Side-chain substitutions in a nanobody against a heme iron utilization protein

The target was a heme iron utilization protein from Oceanospirillales, or possibly one domain of it. The site combined a loop and helix near its N terminus with a helix and the following loop near its C terminus.

Target sequence: MQAYKAIHGDQAQGLLEILSRWGPLTTIVFSGGSVFEFKGAFPEGSVAEGFYNFGHSGSGGFQGHLNLKLVQSITFQDKPHRGKQSYAFVFRDKGHECIFKIFLGRDENGVLIPKQVEDFKEMQEQAMVFETEQMEQSNAR

Starting nanobody, 115 residues: QLQLVESGGGLVQAGGSMRLSCAASRNTDKDVVGWHRQAPGKQRELVAKIFIFFTEYADSVKGRFTISRDNTKNTVYLQMNSLKVEDTAVYYCAAYDSKEKKIYWGQGTQVTVSS

Co-folded model of the target and the binder:
């Protein structure tokens, strides 16, 4: 079972700042049965009044305000999607429901960007460090 | 072989502040580094960890403790503010070497908070 520890939601700002430097990504928002999709770098942003406000002053068409108080956790999605390997950061609320997702990007041939995949998997592994090993070795120290 | 040396512990009054240092024998900017503590009669617990640009904290220390790193000195810090008697413990630095898939531990440094 590949149960990965979630990133705590208070890390949302830091994660989004990192992702703004990753280049192509796909941000997906679900609303009322509809799906909205932005393909491109996640915009830079800043925090004001409990919101992460992204895309300000940029020339891109993607701007928004993420209510940071509502982000409880960020989970890693690491599974095939429609026959192709897929990876996403899933921003979740206090009820563990998806607020929105950021999928790793693909090049012009539809192939995942290797550096993004490497860094995503590194983050998955590092999120588990000291969670499993600490429980198994707590009695040794 | 990664070596970790903690320093900065000692005696402090409740409400006070203290900064612990964890000097590493090599650059750890790509590793997970964590501060743990063990109070008398209790199990060792994770206090804070840092990886790349992320940090996580135990609920008991959020808002009071800050973990940070200075990669030019291969050092990870734990800034402890608004200290309470229940923060009294031996504090250990640990690092997970992601290439070796191995955890390295320091010797620990005593923090004593008096009322």
């Amino acid at each position: 079972m590949q149960a990965y520890k979630a990133i705590h939601g208070d890390q949302a700002q830091g994660l989004l700042e990192i992702l703004s430097r990753w280049g192509p990504l796909t941000t997906i928002v679900f609303s009322g049965g509809s799906v909205f999709e932005f393909k491109g770098a996640f915009p830079e942003g800043s925090v004001a009044e409990g919101f992460y406000n992204f895309g300000h002053s940029g020339s891109g068409g993607f701007q928004g305000h993420l209510n940071l108080k509502l982000v409880q956790s960020i989970t890693f999605q690491d599974k095939p999607h429609r026959g192709k390997q897929s990876y996403a950061f899933v921003f979740r609320d206090k009820g563990h429901e998806c607020i929105f997702k950021i999928f790793l990007g693909r090049d012009e041939n539809g192939v995942l960007i290797p550096k993004q995949v490497e860094d995503f998997k590194e983050m998955q592994e590092q999120a588990m460090v000291f969670e499993t090993e600490q429980m198994e070795q707590s009695n040794a120290r | 072989q990664l070596q970790l040396v903690e320093s900065g512990g000692g005696l402090v009054q409740a409400g006070g502040s203290m900064r612990l240092s964890c000097a590493a024998s090599r650059n750890t900017d790509k590793d997970v580094v964590g501060w743990h503590r063990q109070a008398p009669g209790k199990q060792r617990e994770l206090v804070a960890k840092i990886f790349i640009f992320f940090t996580e904290y135990a609920d008991s220390v959020k808002g009071r403790f800050t973990i940070s790193r200075d990669n030019t000195k291969n050092t990870v810090y734990l800034q402890m503010n608004s200290l309470k008697v229940e923060d009294t413990a031996v504090y250990y630095c640990a690092a997970y070497d992601s290439k070796e898939k191995k955890i390295y531990w320091g010797q620990g440094t005593q923090v004593t908070v008096s009322s």

Residues are numbered sequentially along each chain, not by an antibody scheme. All structures and binding effects here were model predictions, and experiments might show something different.

At the start, the binder's CDR2 met target I7, Q11, L15, I18 and M123, while residues from all three CDRs and the framework gathered around the target stretch from E125 to E131. Each design was made from and compared with the reference, meaning the best design so far.

The first design combined I52T and E56N in CDR2 and ranked higher than the start, becoming the reference. Binder I52 had only grazed target Q126, whereas threonine hydrogen-bonded to it. Binder E56 had formed a salt bridge with target K5 but also sat near the negative E131. Neutral asparagine gave up both and rested against target H8. The new bond, the relief of repulsion or both may have helped.

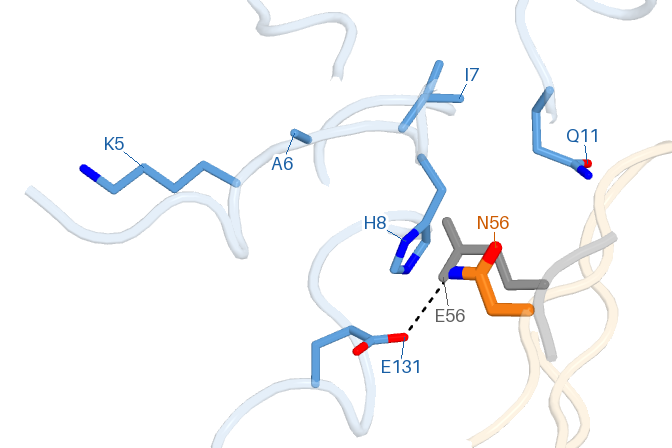
E56N near target K5, H8 and E131, with the old side chain gray, the new one orange and target residues blue. Throughout, dashed lines are the polar contacts of just the one model drawn; the text goes by what most predictions agree on, which may be fewer bonds.

With S98T, I103Q and Y104P in CDR3, predicted binding was greatly reduced, and the binder could not be placed reliably. Binder I103 had lain against target F130, while S98 and Y104 made little or no contact. Losing a hydrophobic contact or constraining the backbone with proline could have been responsible.

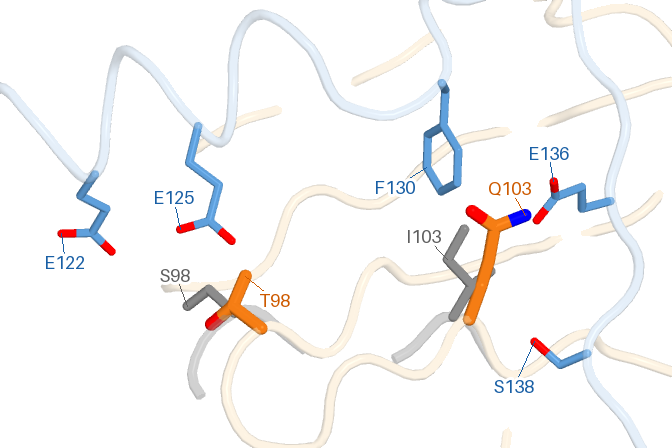
S98T and I103Q, overlaid on the reference pose, near target E122, E125 and F130.

N56S alone scored far below the reference. The CDR2 asparagine had leaned on target H8, and with serine no dependable complex emerged. Serine may have been too short to keep that contact, although this hardly explains so large a loss.

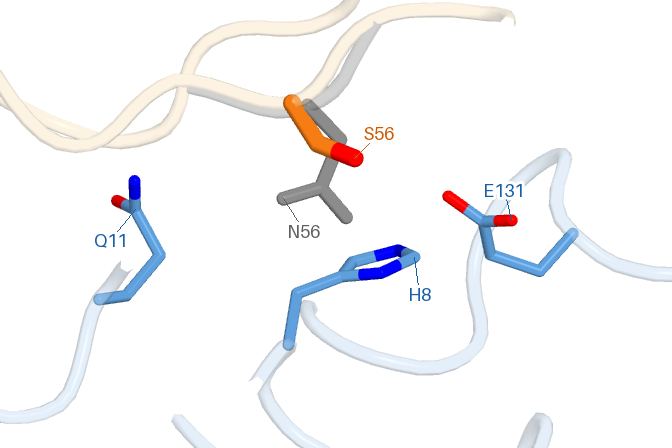
N56S, overlaid on the reference pose, near target H8, Q11 and E131.

The combination of K49F, A94S and Y104Q was predicted to be very harmful and left the binding mode uncertain. In CDR2, K49 had hydrogen-bonded to the backbone of target Q126, A127 and V129 and formed a salt bridge with E131. Phenylalanine can do neither, making it a likely culprit, though A94S also put a polar group where alanine had touched target F130.

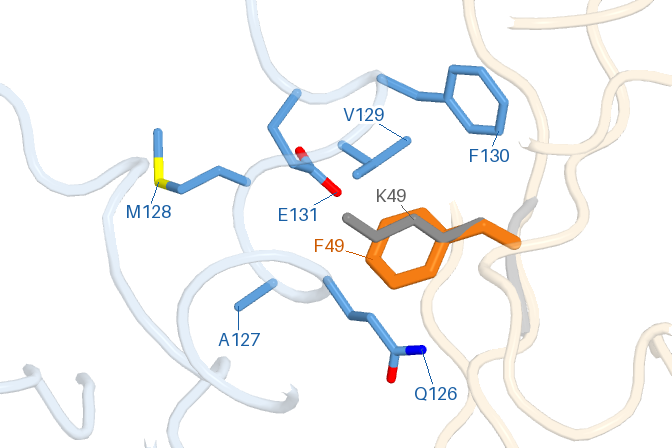
K49F, overlaid on the reference pose, beside target Q126 through E131.

A94F, at the base of CDR3, ranked far lower by itself. Alanine had fitted against target F130, but the phenylalanine design had no reliable placement. There was probably too little room for another ring.

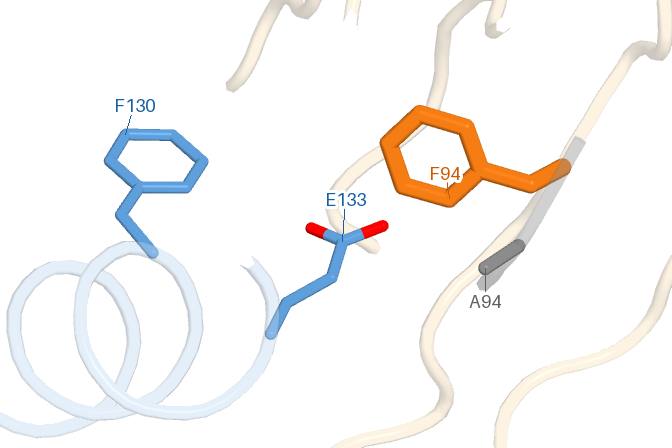
A94F beside target F130 and E133.

Predicted binding was improved by V32A and G34A in CDR1 together with S98M in CDR3, and all three were carried forward. Binder A32 kept valine's contact with target Q126 but released V129 and F130, while the new methyl group of A34 reached F130, as did binder Y96. Methionine stretched along target E122, E125 and Q126, where serine had scarcely reached. The set seemed to distribute bulk better, though no single substitution could be credited.

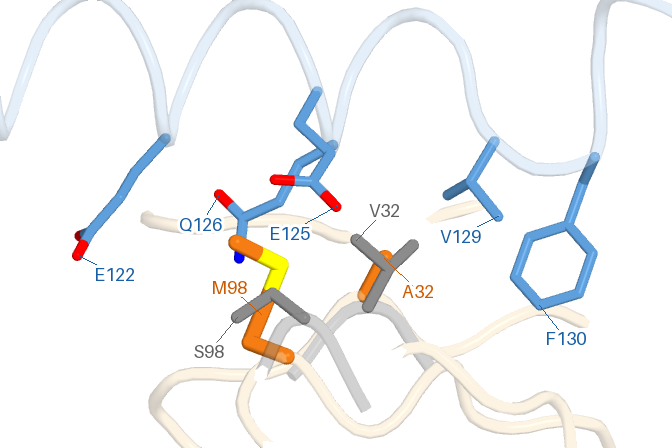
V32A and S98M near target E122, E125, Q126, V129 and F130.

A design carrying A34L, F51S and A94M scored far below this new reference. The binder shifted, and its residues 34, 36 and 94 all lost target F130, with M94 meeting target E133 instead. Binder S51 gained a hydrogen bond to target Q126, and F53 gained contacts along the same helix, without compensating. The larger side chains at 34 and 94 may have crowded F130 out.

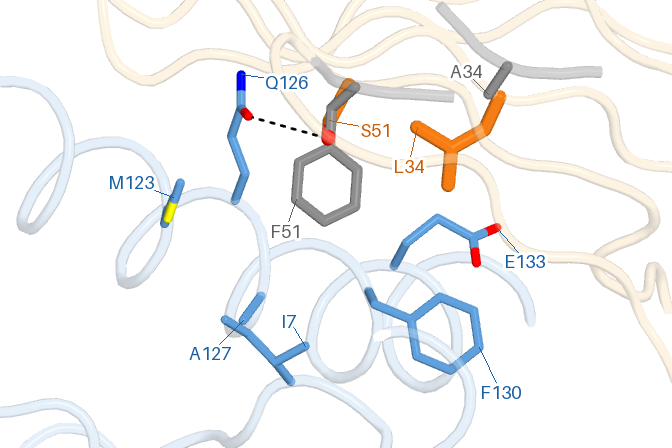
F51S and A34L near target Q126, A127, F130 and E133.

Pairing K49H with A95Y was predicted to be harmful. Histidine kept the hydrogen bond to the backbone of target Q126 but lost those to A127 and V129, along with the E131 salt bridge. Binder residue 95 only brushed target F130 either way. The contacts suggested that lysine's reach and charge mattered, although K49H was not tested alone.

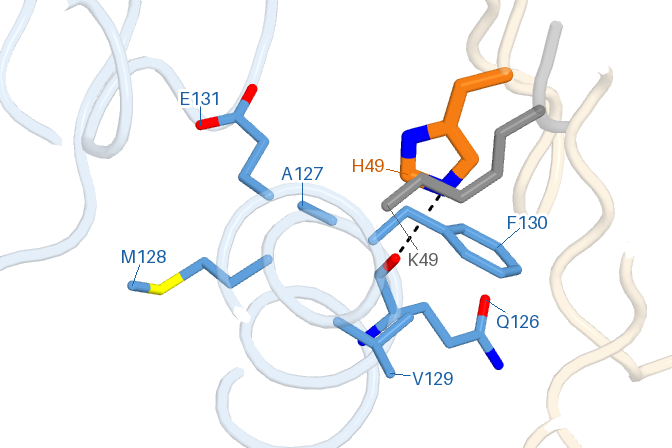
K49H beside target Q126, A127, V129 and E131.

A34G with M98Y ranked lower than the reference. Glycine largely withdrew from target F130, and tyrosine kept target E122 and E125 but missed Q126. Binder T52 also lost its hydrogen bond to Q126, and binder Y96 its contact with F130. Either the missing methyl group or the stiffer ring could have loosened the fit.

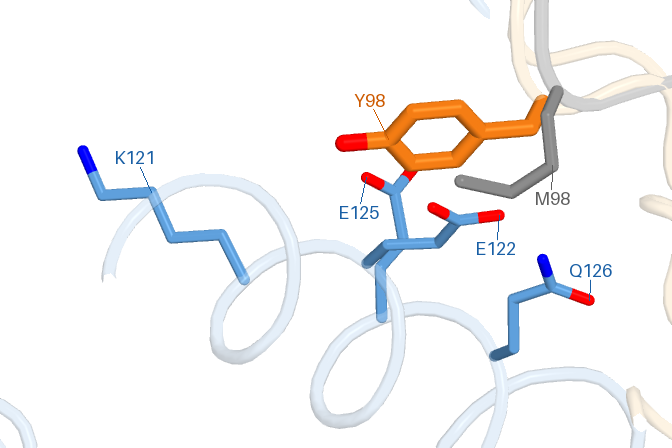
M98Y near target E122, E125 and Q126.

The single CDR2 substitution F54W reduced predicted binding. Phenylalanine had nestled among target I7, Q11, L15, I18 and M123, a mostly hydrophobic patch joining the two parts of the site. Tryptophan lost L15 and I18, suggesting that its larger ring could not settle as well.

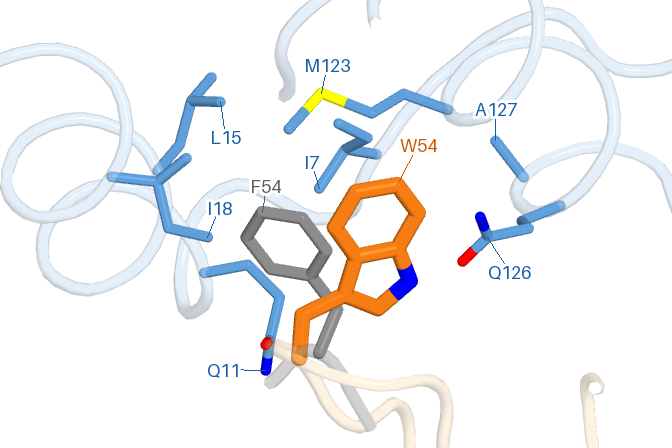
F54W among target I7, Q11, L15, I18 and M123.

F51R, also in CDR2, was predicted to be very harmful. The ring had covered target Q126 and A127, and with arginine no trustworthy arrangement was found. A long, charged side chain was probably hard to accommodate so close to the helix.

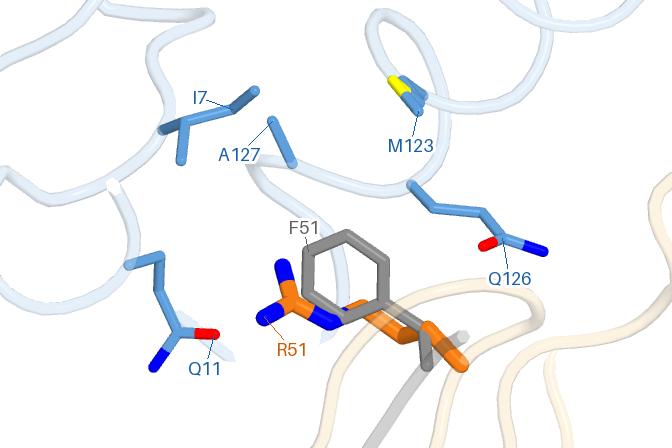
F51R near target M123, Q126 and A127.

At the same position, F51G scored above the reference and replaced it. Glycine gave up nearly all of the ring's contact, and binder K30 lost its backbone hydrogen bond to target Q126. However, binder T52 now touched and hydrogen-bonded to target E122 and added a backbone hydrogen bond to Q126. Removing a side chain apparently let its neighbor sit better against the helix.

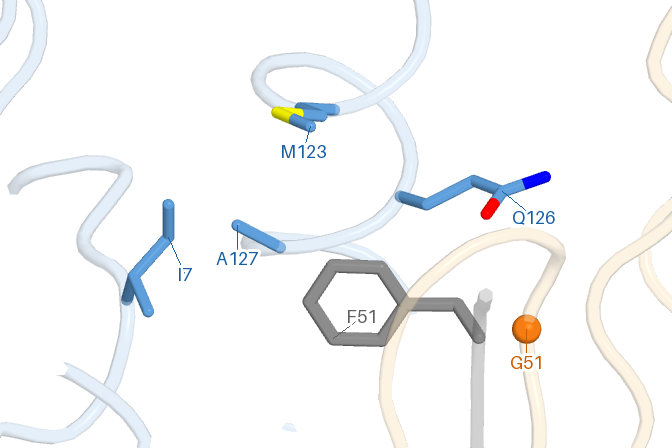
F51G near target M123, Q126 and A127.

Together, A94M and K101Y in CDR3 ranked far lower, with no convincing placement. Tyrosine could not preserve the salt bridge from binder K101 to target E125, and methionine added bulk where alanine had met target F130. Either might have been enough.

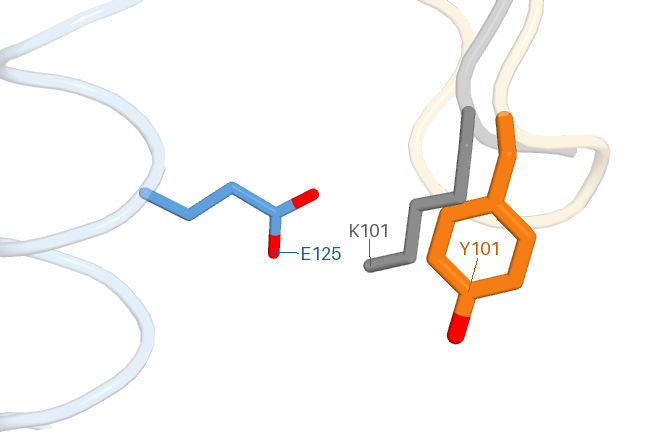
K101Y, overlaid on the reference pose, beside target E125.

Predicted binding was greatly reduced by A32K with F53V, and the complex became uncertain. Binder F53 had spanned target I18, D119, E122 and M123, a surface that valine is probably too small to cover. Lysine also brought length and charge where binder A32 had sat against target Q126, so the cause remained ambiguous.

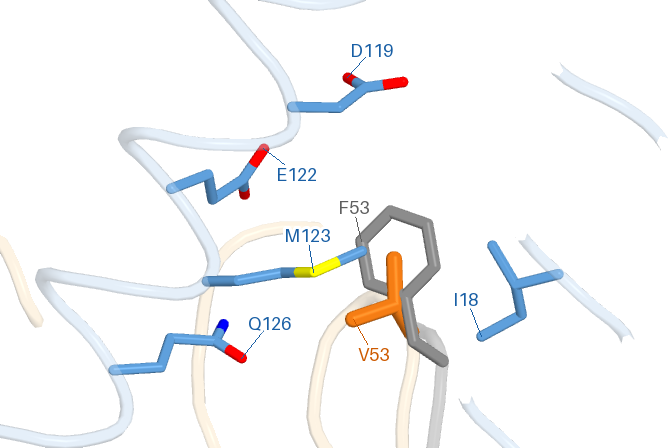
F53V near target I18, D119, E122 and M123.

The design with F54L and M98S scored below the reference. Leucine touched target I7, G14 and I18 but lost Q11, L15 and M123. Serine surrendered nearly all of methionine's contact with target E122, E125 and Q126. Both smaller side chains covered less of the target, which plausibly explained the decline.

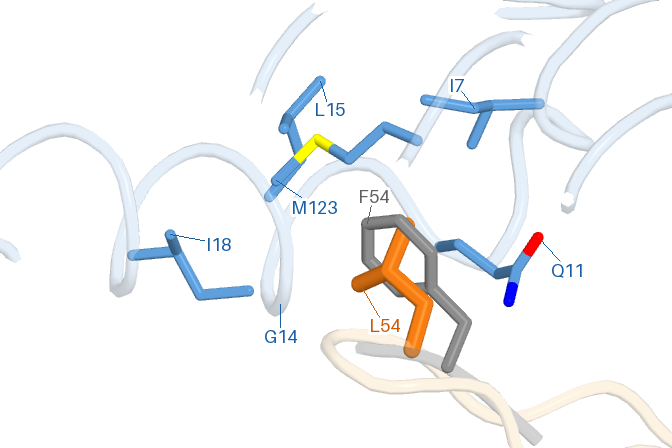
F54L among target I7, G14, L15, I18 and M123.

N56L plus A95V was predicted to be very harmful. Leucine only skimmed target H8, where asparagine had rested, and binder T52 lost its hold on target E122. Binder residue 95 remained marginal to target F130. Taken with N56S, this suggested that asparagine's size and polarity suited position 56, though valine may have contributed to the loss.

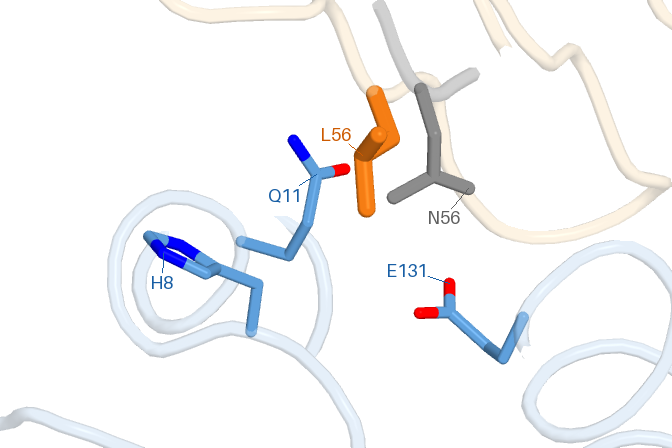
N56L near target H8, Q11 and E131.

On its own, F54M ranked lower. Methionine retained target Q11 but lost the hydrophobic I7, L15, I18 and M123. Alongside the tryptophan and leucine designs, this implied that the patch favored phenylalanine's shape and that hydrophobicity alone was insufficient.

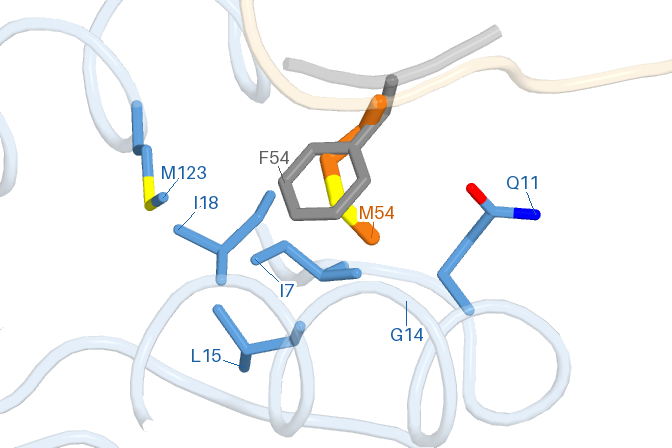
F54M among target I7, Q11, L15, I18 and M123.

I103S in CDR3 was predicted to be harmless, ranking about level with the reference, and was not carried forward. Serine kept little of isoleucine's contact with target F130, and binder L46 lost contact with that ring too. These contacts seemed dispensable, making their loss a less likely explanation for the earlier design containing I103Q.

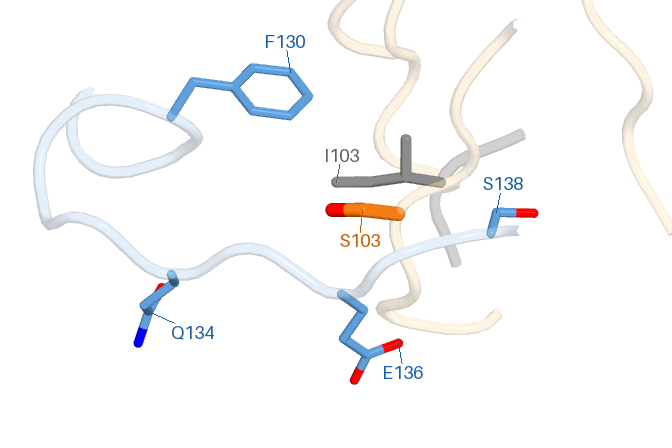
I103S near target F130, Q134, E136 and S138.

The best design overall carried V32A, G34A, F51G, I52T, E56N and S98M. It ranked far higher than the start, and its interface was predicted with confidence.

Final sequence: QLQLVESGGGLVQAGGSMRLSCAASRNTDKDAVAWHRQAPGKQRELVAKIGTFFTNYADSVKGRFTISRDNTKNTVYLQMNSLKVEDTAVYYCAAYDMKEKKIYWGQGTQVTVSS

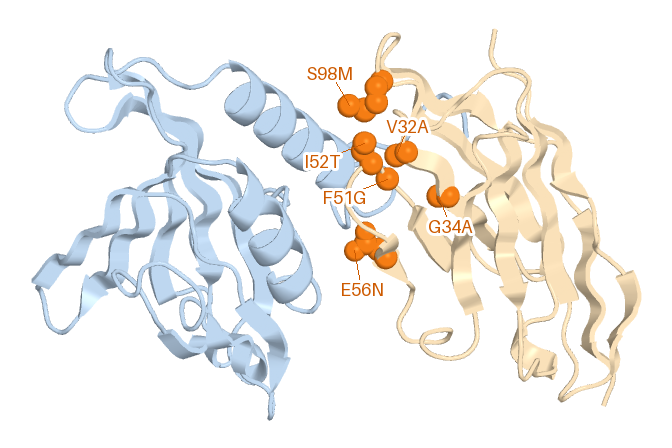
The final complex, with the target pale blue, the binder pale orange and side chains that differ from the start as orange spheres.

Against this target, the predictions favored a binder that engaged two hydrophobic features. The patch around target I18 and M123 took phenylalanines at binder 53 and 54, with the clearer evidence at 54. Target F130 was best received by small alanines at binder 34 and 94, surrounded by binder H36, L46, K49 and Y96, while position 103 tolerated serine.

Around these features, the predictions favored lysine at binder 49 for the target backbone and E131, threonine at 52 for target E122 and Q126, and asparagine at 56 beside target H8. Glycine at 51 and alanine at 32 kept bulk away from the helix, while binder M98 lay along it and K101 paired with target E125. Several of these preferences rested only on combined substitutions. The changes to avoid were large side chains at binder 34 or 94, arginine at 51, and replacement of binder K49, F54 or N56.